The target is a helix-turn-helix protein from Treponema.

Target sequence: MDFSKHLKSEIDYSGLSYKELSQKSGVAERALYTYVATKNPSMPPADVTYKIARALGVSVEYLVTGGTEKTPQIPAETRFVAETFNTLSENDKKSVIALLKEMKSHR

Starting minibinder sequence: SLSAENMSDEEADRMLHELVRDGSPNVLSLTEIKVAKEAYEMMLAKAEKEGDPEAKDLKNIVKILQAFVEEKKAILAQ

In silico complex, binder last:
């Protein structure tokens, strides 16, 4: 019930027409209409939900929950470490991993 | 006159899209909603005869359009 409204809102926000979403997701346009109907909506199976979420650029979790599920916030320090790690050379990545393994072993 | 035999599949899809986008039957006349439903019933009959897997979606569309017909009738009866 809430899913059909949330999906419709996400499609509207995306700026994609139903035809464009159908082409991008591989989900039939007529099926999409059944998922967003205000009356007697159909619930897409998981594989279809994944395709729609991917085409809209959102997680399946977000699409299914409507963004009401509380996800642990990633602390700014953790995000900084992850983003910085991705920019490192392979040798520097190996050094960081070795450091983290050493620190974990003290526990 | 407007009839399911004269309505292309694309015109039926456009009418369904308008109803779904708006979320209410106000964008179409009762006749338009009924004819669109009949057009999808014809598509469903063909899909069932041919074993087309789209038949499931077409059944659901007919149910959606029937609910819009009922809502439109209620609005017009006010």
């Amino acid at each position: 019930m809430d899913f059909s409204k949330h999906l419709k809102s996400e499609i509207d926000y995306s700026g994609l027409s139903y035809k464009e979403l159908s082409q991008k997701s591989g989900v039939a346009e007529r099926a999409l209409y059944t998922y967003v109907a205000t009356k007697n909506p159909s619930m897409p199976p998981a594989d279809v939900t994944y395709k729609i979420a991917r085409a809209l650029g959102v997680s399946v979790e977000y699409l299914v929950t409507g963004g009401t599920e509380k996800t642990p916030q990633i602390p700014a320090e953790t995000r900084f470490v992850a983003e910085t790690f991705n920019t490192l050379s392979e040798n520097d990545k190996k050094s960081v991993i070795a450091l983290l393994k050493e620190m974990k072993s003290h526990r | 006159s407007l009839s399911a035999e004269n309505m292309s599949d694309e015109e039926a899809d456009r009418m369904l899209h308008e109803l779904v986008r708006d979320g209410s039957p106000n964008v179409l006349s009762l006749t338009e909603i009924k004819v669109a439903k009949e057009a999808y019933e014809m598509m469903l009959a063909k899909a069932e005869k041919e074993g087309d897997p789209e038949a499931k979606d077409l059944k659901n569309i007919v149910k959606i359009l029937q609910a819009f017909v009922e809502e439109k009738k209620a609005i017009l009866a006010q």

All structures and binding outcomes described here were predicted by computation, and none was measured in an experiment.

## Trial 1: Y40I

The swap Y40I sent computed binding far below that of the starting design. Binder Tyr40, in helix 2, had only grazed target Arg30, yet with isoleucine there was no reliable model of the complex. So slight a contact does not explain the loss; the ring may have supported the binder's own fold.

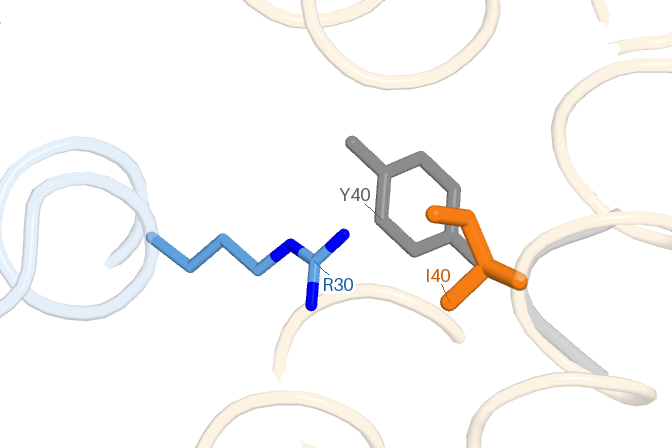
Y40I beside target Arg30, with the old side chain in gray, the new one in orange and the target residue in blue. These views use one predicted model apiece and draw its polar contacts as dashes; a bond that most other predictions lack is treated as absent in the text.

## Trial 2: R21P/K63E/E71K

With R21P/K63E/E71K, predicted affinity fell steeply. Binder Arg21 and Lys63 had made backbone hydrogen bonds to target Lys8 and Asn40, respectively, and binder Glu71 a salt bridge with target Lys39. The variant could not be placed with confidence. Proline may have distorted helix 1, and the new lysine may have repelled target Lys39, but the effects could not be separated.

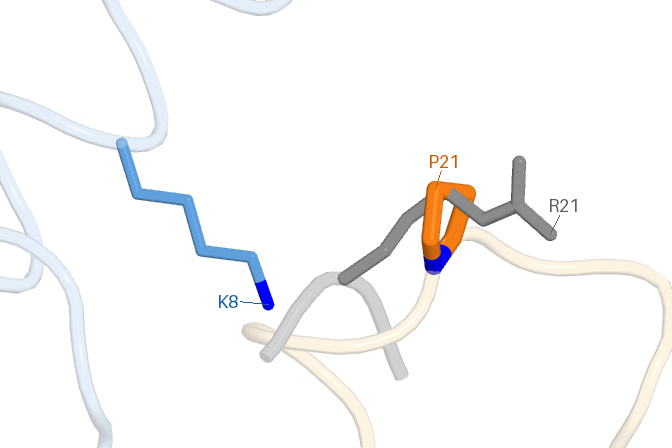
R21P near target Lys8, with the variant laid onto the earlier design's pose.

## Trial 3: E71W

E71W, made alone, took computed binding down sharply. In helix 3, binder Glu71 had rested against target Lys39 and paired with its positive charge. Tryptophan is bulky and neutral, and no dependable binding arrangement emerged, suggesting that this position suited an acidic side chain.

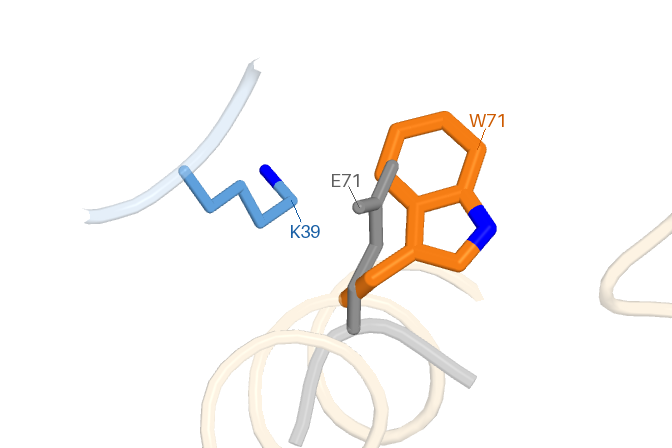
E71W and target Lys39, with the variant superimposed on the earlier pose.

## Trial 4: H17Y/A67Q/F68W

Predicted affinity fell a long way after H17Y/A67Q/F68W. Binder His17 had lain against target Tyr18 and Tyr33, while binder Ala67 and Phe68 both touched target Lys39. All three replacements were larger, so crowding was plausible, but the modelled complex was too uncertain to show which mattered.

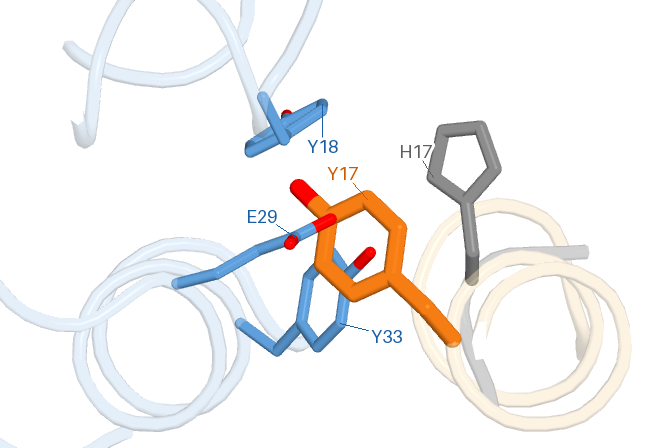
H17Y overlaid on the earlier pose, among target Tyr18, Glu29 and Tyr33.

## Trial 5: D13E/R21M/A67V

Computed binding went down with D13E/R21M/A67V. Binder Glu13 kept the salt bridge to target Arg30, but its longer side chain brought negative charge close to target Glu29. Binder Met21 retained the backbone bond to target Lys8 and added packing there and against target Tyr18, while binder Val67 still touched target Lys39.

Elsewhere, binder His17 and Leu58 gained contacts, but binder Lys63 lost its backbone bond to target Asn40. That loss and the charge repulsion may have outweighed the gains.

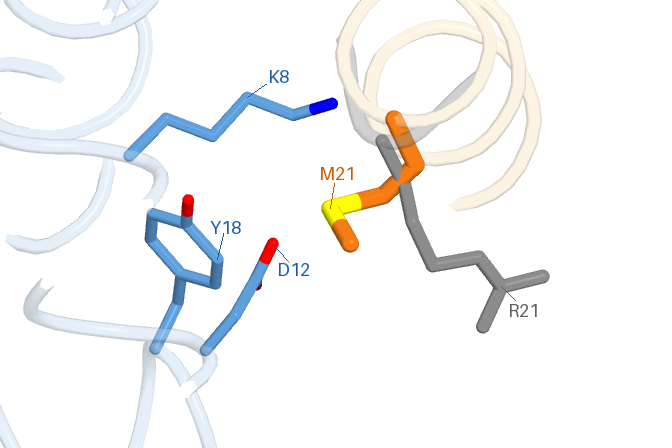
R21M with target Lys8, Asp12 and Tyr18.

## Trial 6: L16F

With the swap L16F, predicted affinity rose. Binder Leu16, in helix 1, had leaned on target Tyr33, and phenylalanine kept that partner while offering it an aromatic ring. Nearby, binder Val20 gained contact with target Tyr33 and Ala37, and binder His17 traded target Tyr18 for Glu29. The ring probably helped helix 1 settle more closely around target Tyr33. This variant became the best design so far, and L16F was carried forward.

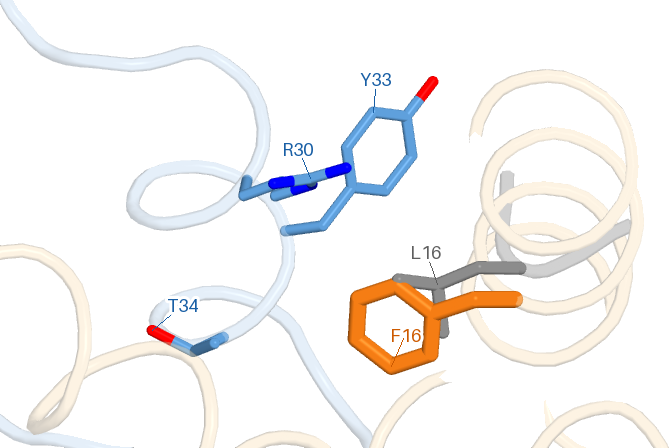
L16F alongside target Arg30, Tyr33 and Thr34.

## Trial 7: D57P/N60D/I61V

Adding D57P/N60D/I61V to the L16F design drove computed binding far down. In helix 3, binder Asp57 had touched target Ala31, binder Asn60 had hydrogen-bonded to target Ser42, and binder Ile61 had sat against target Arg30 and Thr34. The variant had no trustworthy placement. Proline could have disrupted the helix, although the added charge or the smaller valine could also have contributed.

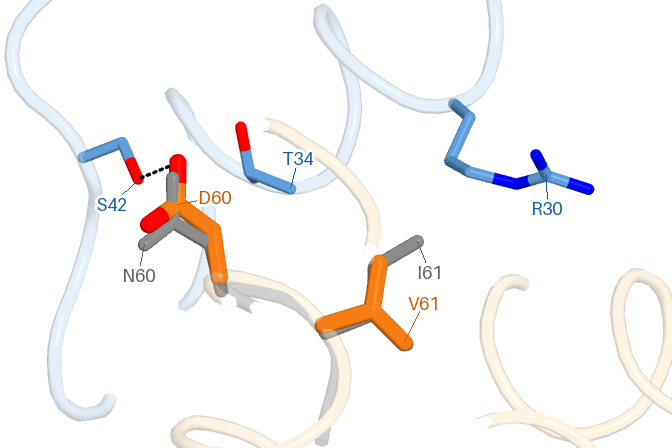
N60D and I61V with target Arg30, Thr34 and Ser42.

## Trial 8: D13N

D13N produced a large fall in predicted affinity. Binder Asp13, in helix 1, had formed a salt bridge with target Arg30, and after the swap the bound arrangement was uncertain. Asparagine is nearly the same size as aspartate but neutral, so the negative charge was probably what mattered.

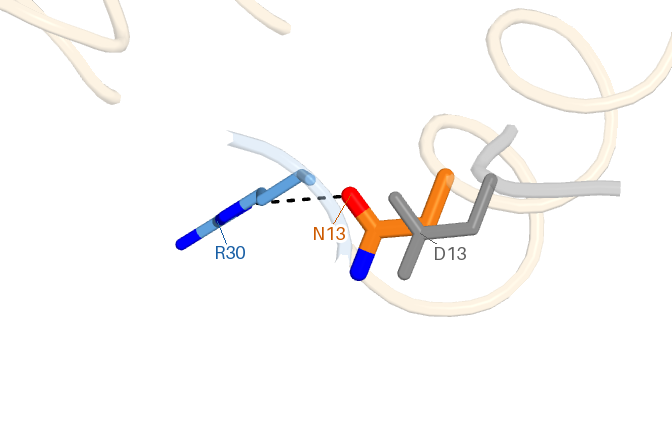
D13N next to target Arg30.

## Trial 9: M43D

After M43D, computed binding went down heavily. Binder Met43, in helix 2, had merely brushed target Arg30. An acid might seem a natural partner for arginine, but no convincing complex was predicted. The contacts left this unexplained; perhaps a short, charged side chain disturbed the packing between the binder's helices.

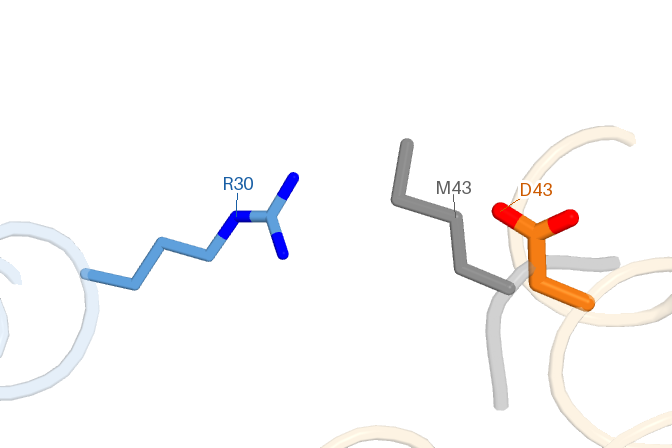
M43D near target Arg30, shown on the earlier design's pose.

## Trial 10: L58K

Predicted affinity fell sharply with L58K. Binder Leu58, in helix 3, had provided a nonpolar surface for target Arg30. Lysine instead put a positive charge close to that positive side chain, making repulsion a likely cause. Farther along the helix, binder Glu71 also lost its packing against target Lys39.

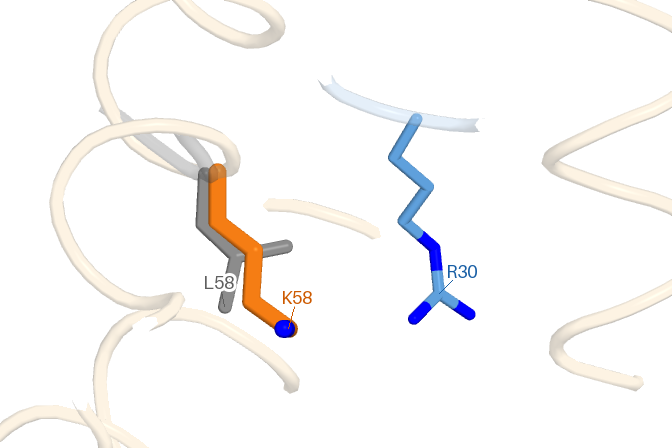
L58K beside target Arg30.

## Trial 11: E54F

The swap E54F brought computed binding down by a wide margin. Binder Glu54 had reached from helix 3 to form a salt bridge with target Arg30. Phenylalanine cannot pair with a charge, and the variant could not be positioned reliably. Together with D13N, this suggested that the arginine needed both of its acidic partners.

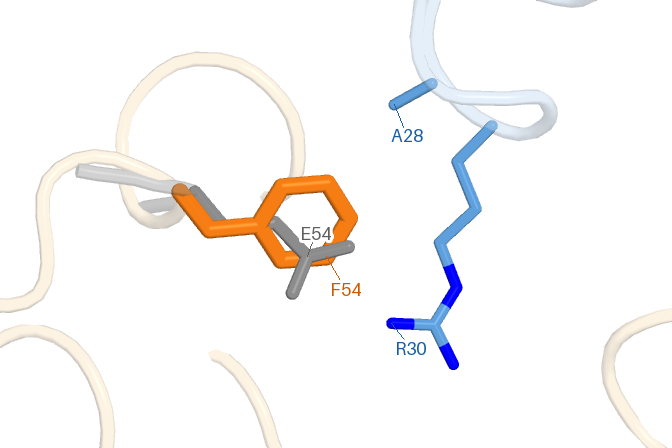
E54F with target Ala28 and Arg30, overlaid on the earlier pose.

## Trial 12: D13E/K63R/I64V

D13E/K63R/I64V made predicted affinity fall greatly. Binder Glu13 preserved the salt bridge with target Arg30, and binder Arg63 lay against target Asn40, hydrogen-bonding to its backbone and to target Ser42. However, binder Ile64 had touched target Thr34, Ala37 and Asn40, whereas valine reached only Ala37. Binder His17 also lost contact with target Glu29.

The lost packing may have cost more than the new hydrogen bonds supplied, though D13E, also present in trial 5, could have shared the blame.

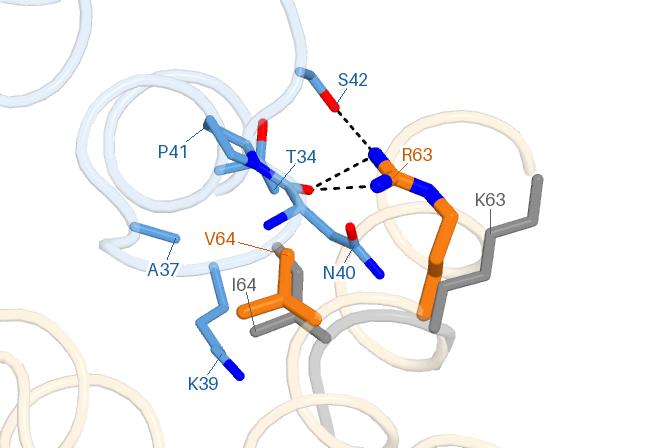
I64V and K63R with target Thr34, Ala37, Lys39, Asn40, Pro41 and Ser42.

## Trial 13: R21W

Computed binding went down steeply when R21W was introduced. Binder Arg21 had made a backbone hydrogen bond to target Lys8 and a hydrogen bond to target Tyr33. Tryptophan instead rested against target Lys8 and Tyr18, and the binder shifted. Binder His17 lost target Glu29, while binder Val20 lost its backbone bond to target Lys8 and its contact with target Tyr33. Accommodating the large ring apparently pulled helix 1 away from its other partners.

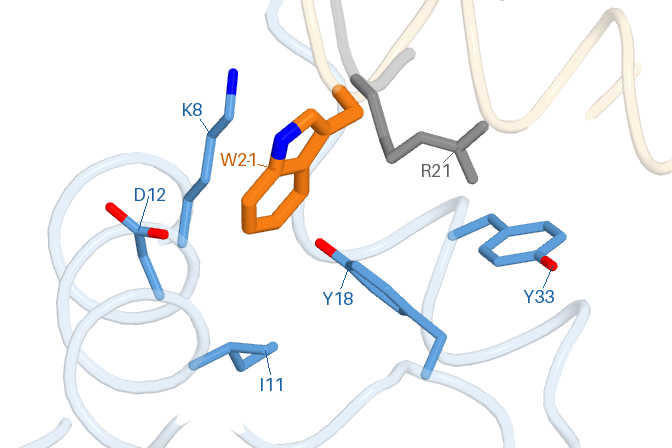
R21W among target Lys8, Ile11, Asp12, Tyr18 and Tyr33.

## Trial 14: L58R

With L58R, predicted affinity fell far below that of the best design so far. As with lysine, a nonpolar contact with target Arg30 gave way to a nearby positive charge, and this time binder Glu54 lost its salt bridge to that residue. Both swaps at binder position 58 thus pointed to charge repulsion.

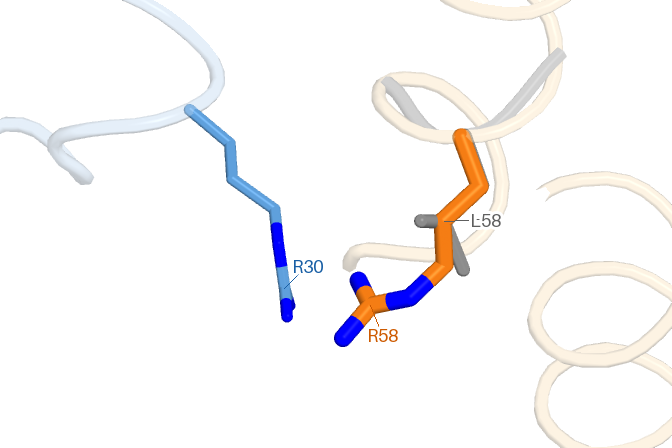
L58R next to target Arg30.

## Trial 15: H17F

Computed binding went up after H17F. Binder His17 had touched target Glu29 and Tyr33; phenylalanine kept both and also reached target Arg30. Binder Arg21 gained packing against target Tyr33 as well. The larger, less polar ring probably covered this patch more fully. H17F joined L16F in the best design so far.

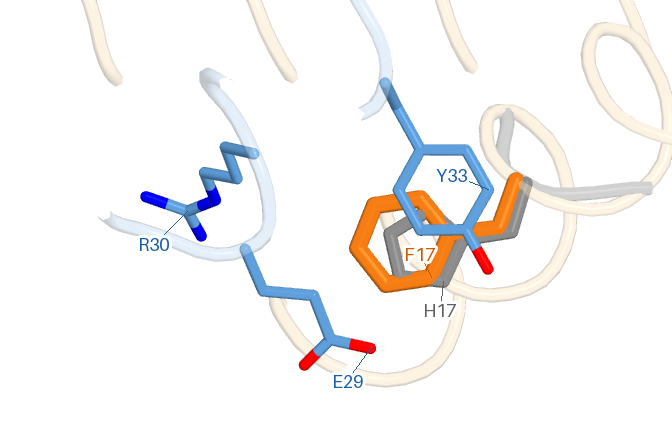
H17F with target Glu29, Arg30 and Tyr33.

## Trial 16: F17N/K73E/A74E

The combination F17N/K73E/A74E caused a steep fall in predicted affinity. Small, polar asparagine replaced the binder ring that had spanned target Glu29, Arg30 and Tyr33, and no reliable complex was found. Binder Lys73 and Ala74, in helix 3, had made no lasting contact with the target. Losing the ring was the likeliest cause, but the two added acids could not be excluded.

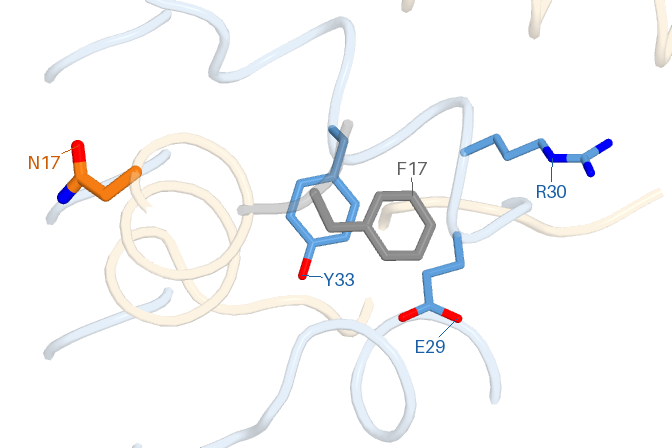
F17N laid onto the earlier pose, near target Glu29, Arg30 and Tyr33.

## Trial 17: D22H/A39V/K63F

Predicted affinity rose with D22H/A39V/K63F, and all three swaps were kept. Binder Phe63 retained the backbone hydrogen bond that lysine had made to target Asn40 and also nestled against that residue. Binder Asn60 gained contact with target Thr34, while binder Gly23 lost its backbone bond to target Thr38.

Binder positions 22 and 39, in helices 1 and 2, had no persistent target contact before or after. K63F offered the most direct explanation, but it was never tested alone.

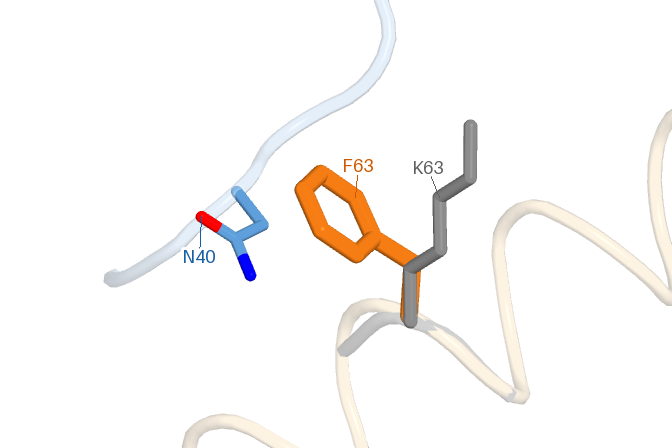
K63F beside target Asn40.

## The resulting design and its lessons

The best design overall carried L16F/H17F/D22H/A39V/K63F. Its predicted affinity was far above that of the starting design, and its interface was modelled with confidence.

Final sequence: SLSAENMSDEEADRMFFELVRHGSPNVLSLTEIKVAKEVYEMMLAKAEKEGDPEAKDLKNIVFILQAFVEEKKAILAQ

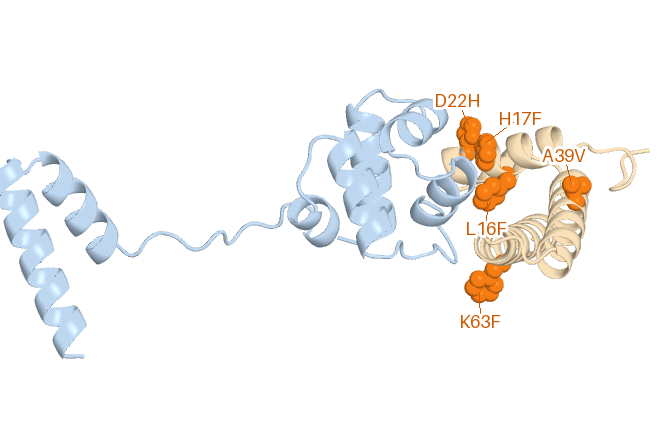
The whole final complex, with the target in pale blue, the binder in pale orange and the side chains that differ from the start as orange spheres.

The predictions favored a binder that surrounded target Arg30 with acidic and nonpolar side chains. Binder Asp13 and Glu54 supplied the salt bridges, and binder Ile61 supplied packing. Leucine was preferred to either positive residue tried at binder position 58. Around target Tyr33, the predictions favored phenylalanine at binder positions 16 and 17, accompanied by nonpolar Val20 and hydrogen-bonding Arg21.

Binder helix 3 also covered the target loop from Ala37 to Ser42. Here the favored design used polar Asn60 for target Ser42, Phe63 and the full reach of Ile64 for target Asn40, and small Ala67 with acidic Glu71 for target Lys39. Of these binder positions, only 71 was tested alone, so the other preferences are less certain.

The predictions argued against removing the binder's salt-bridging acids, placing positive charge at its position 58, or putting tryptophan at its position 21. Prolines in the contacting helices were also suspect, although they appeared only in combined swaps. Finally, the predictions favored keeping binder Tyr40 and Met43, whose replacement was costly even though they scarcely met the target.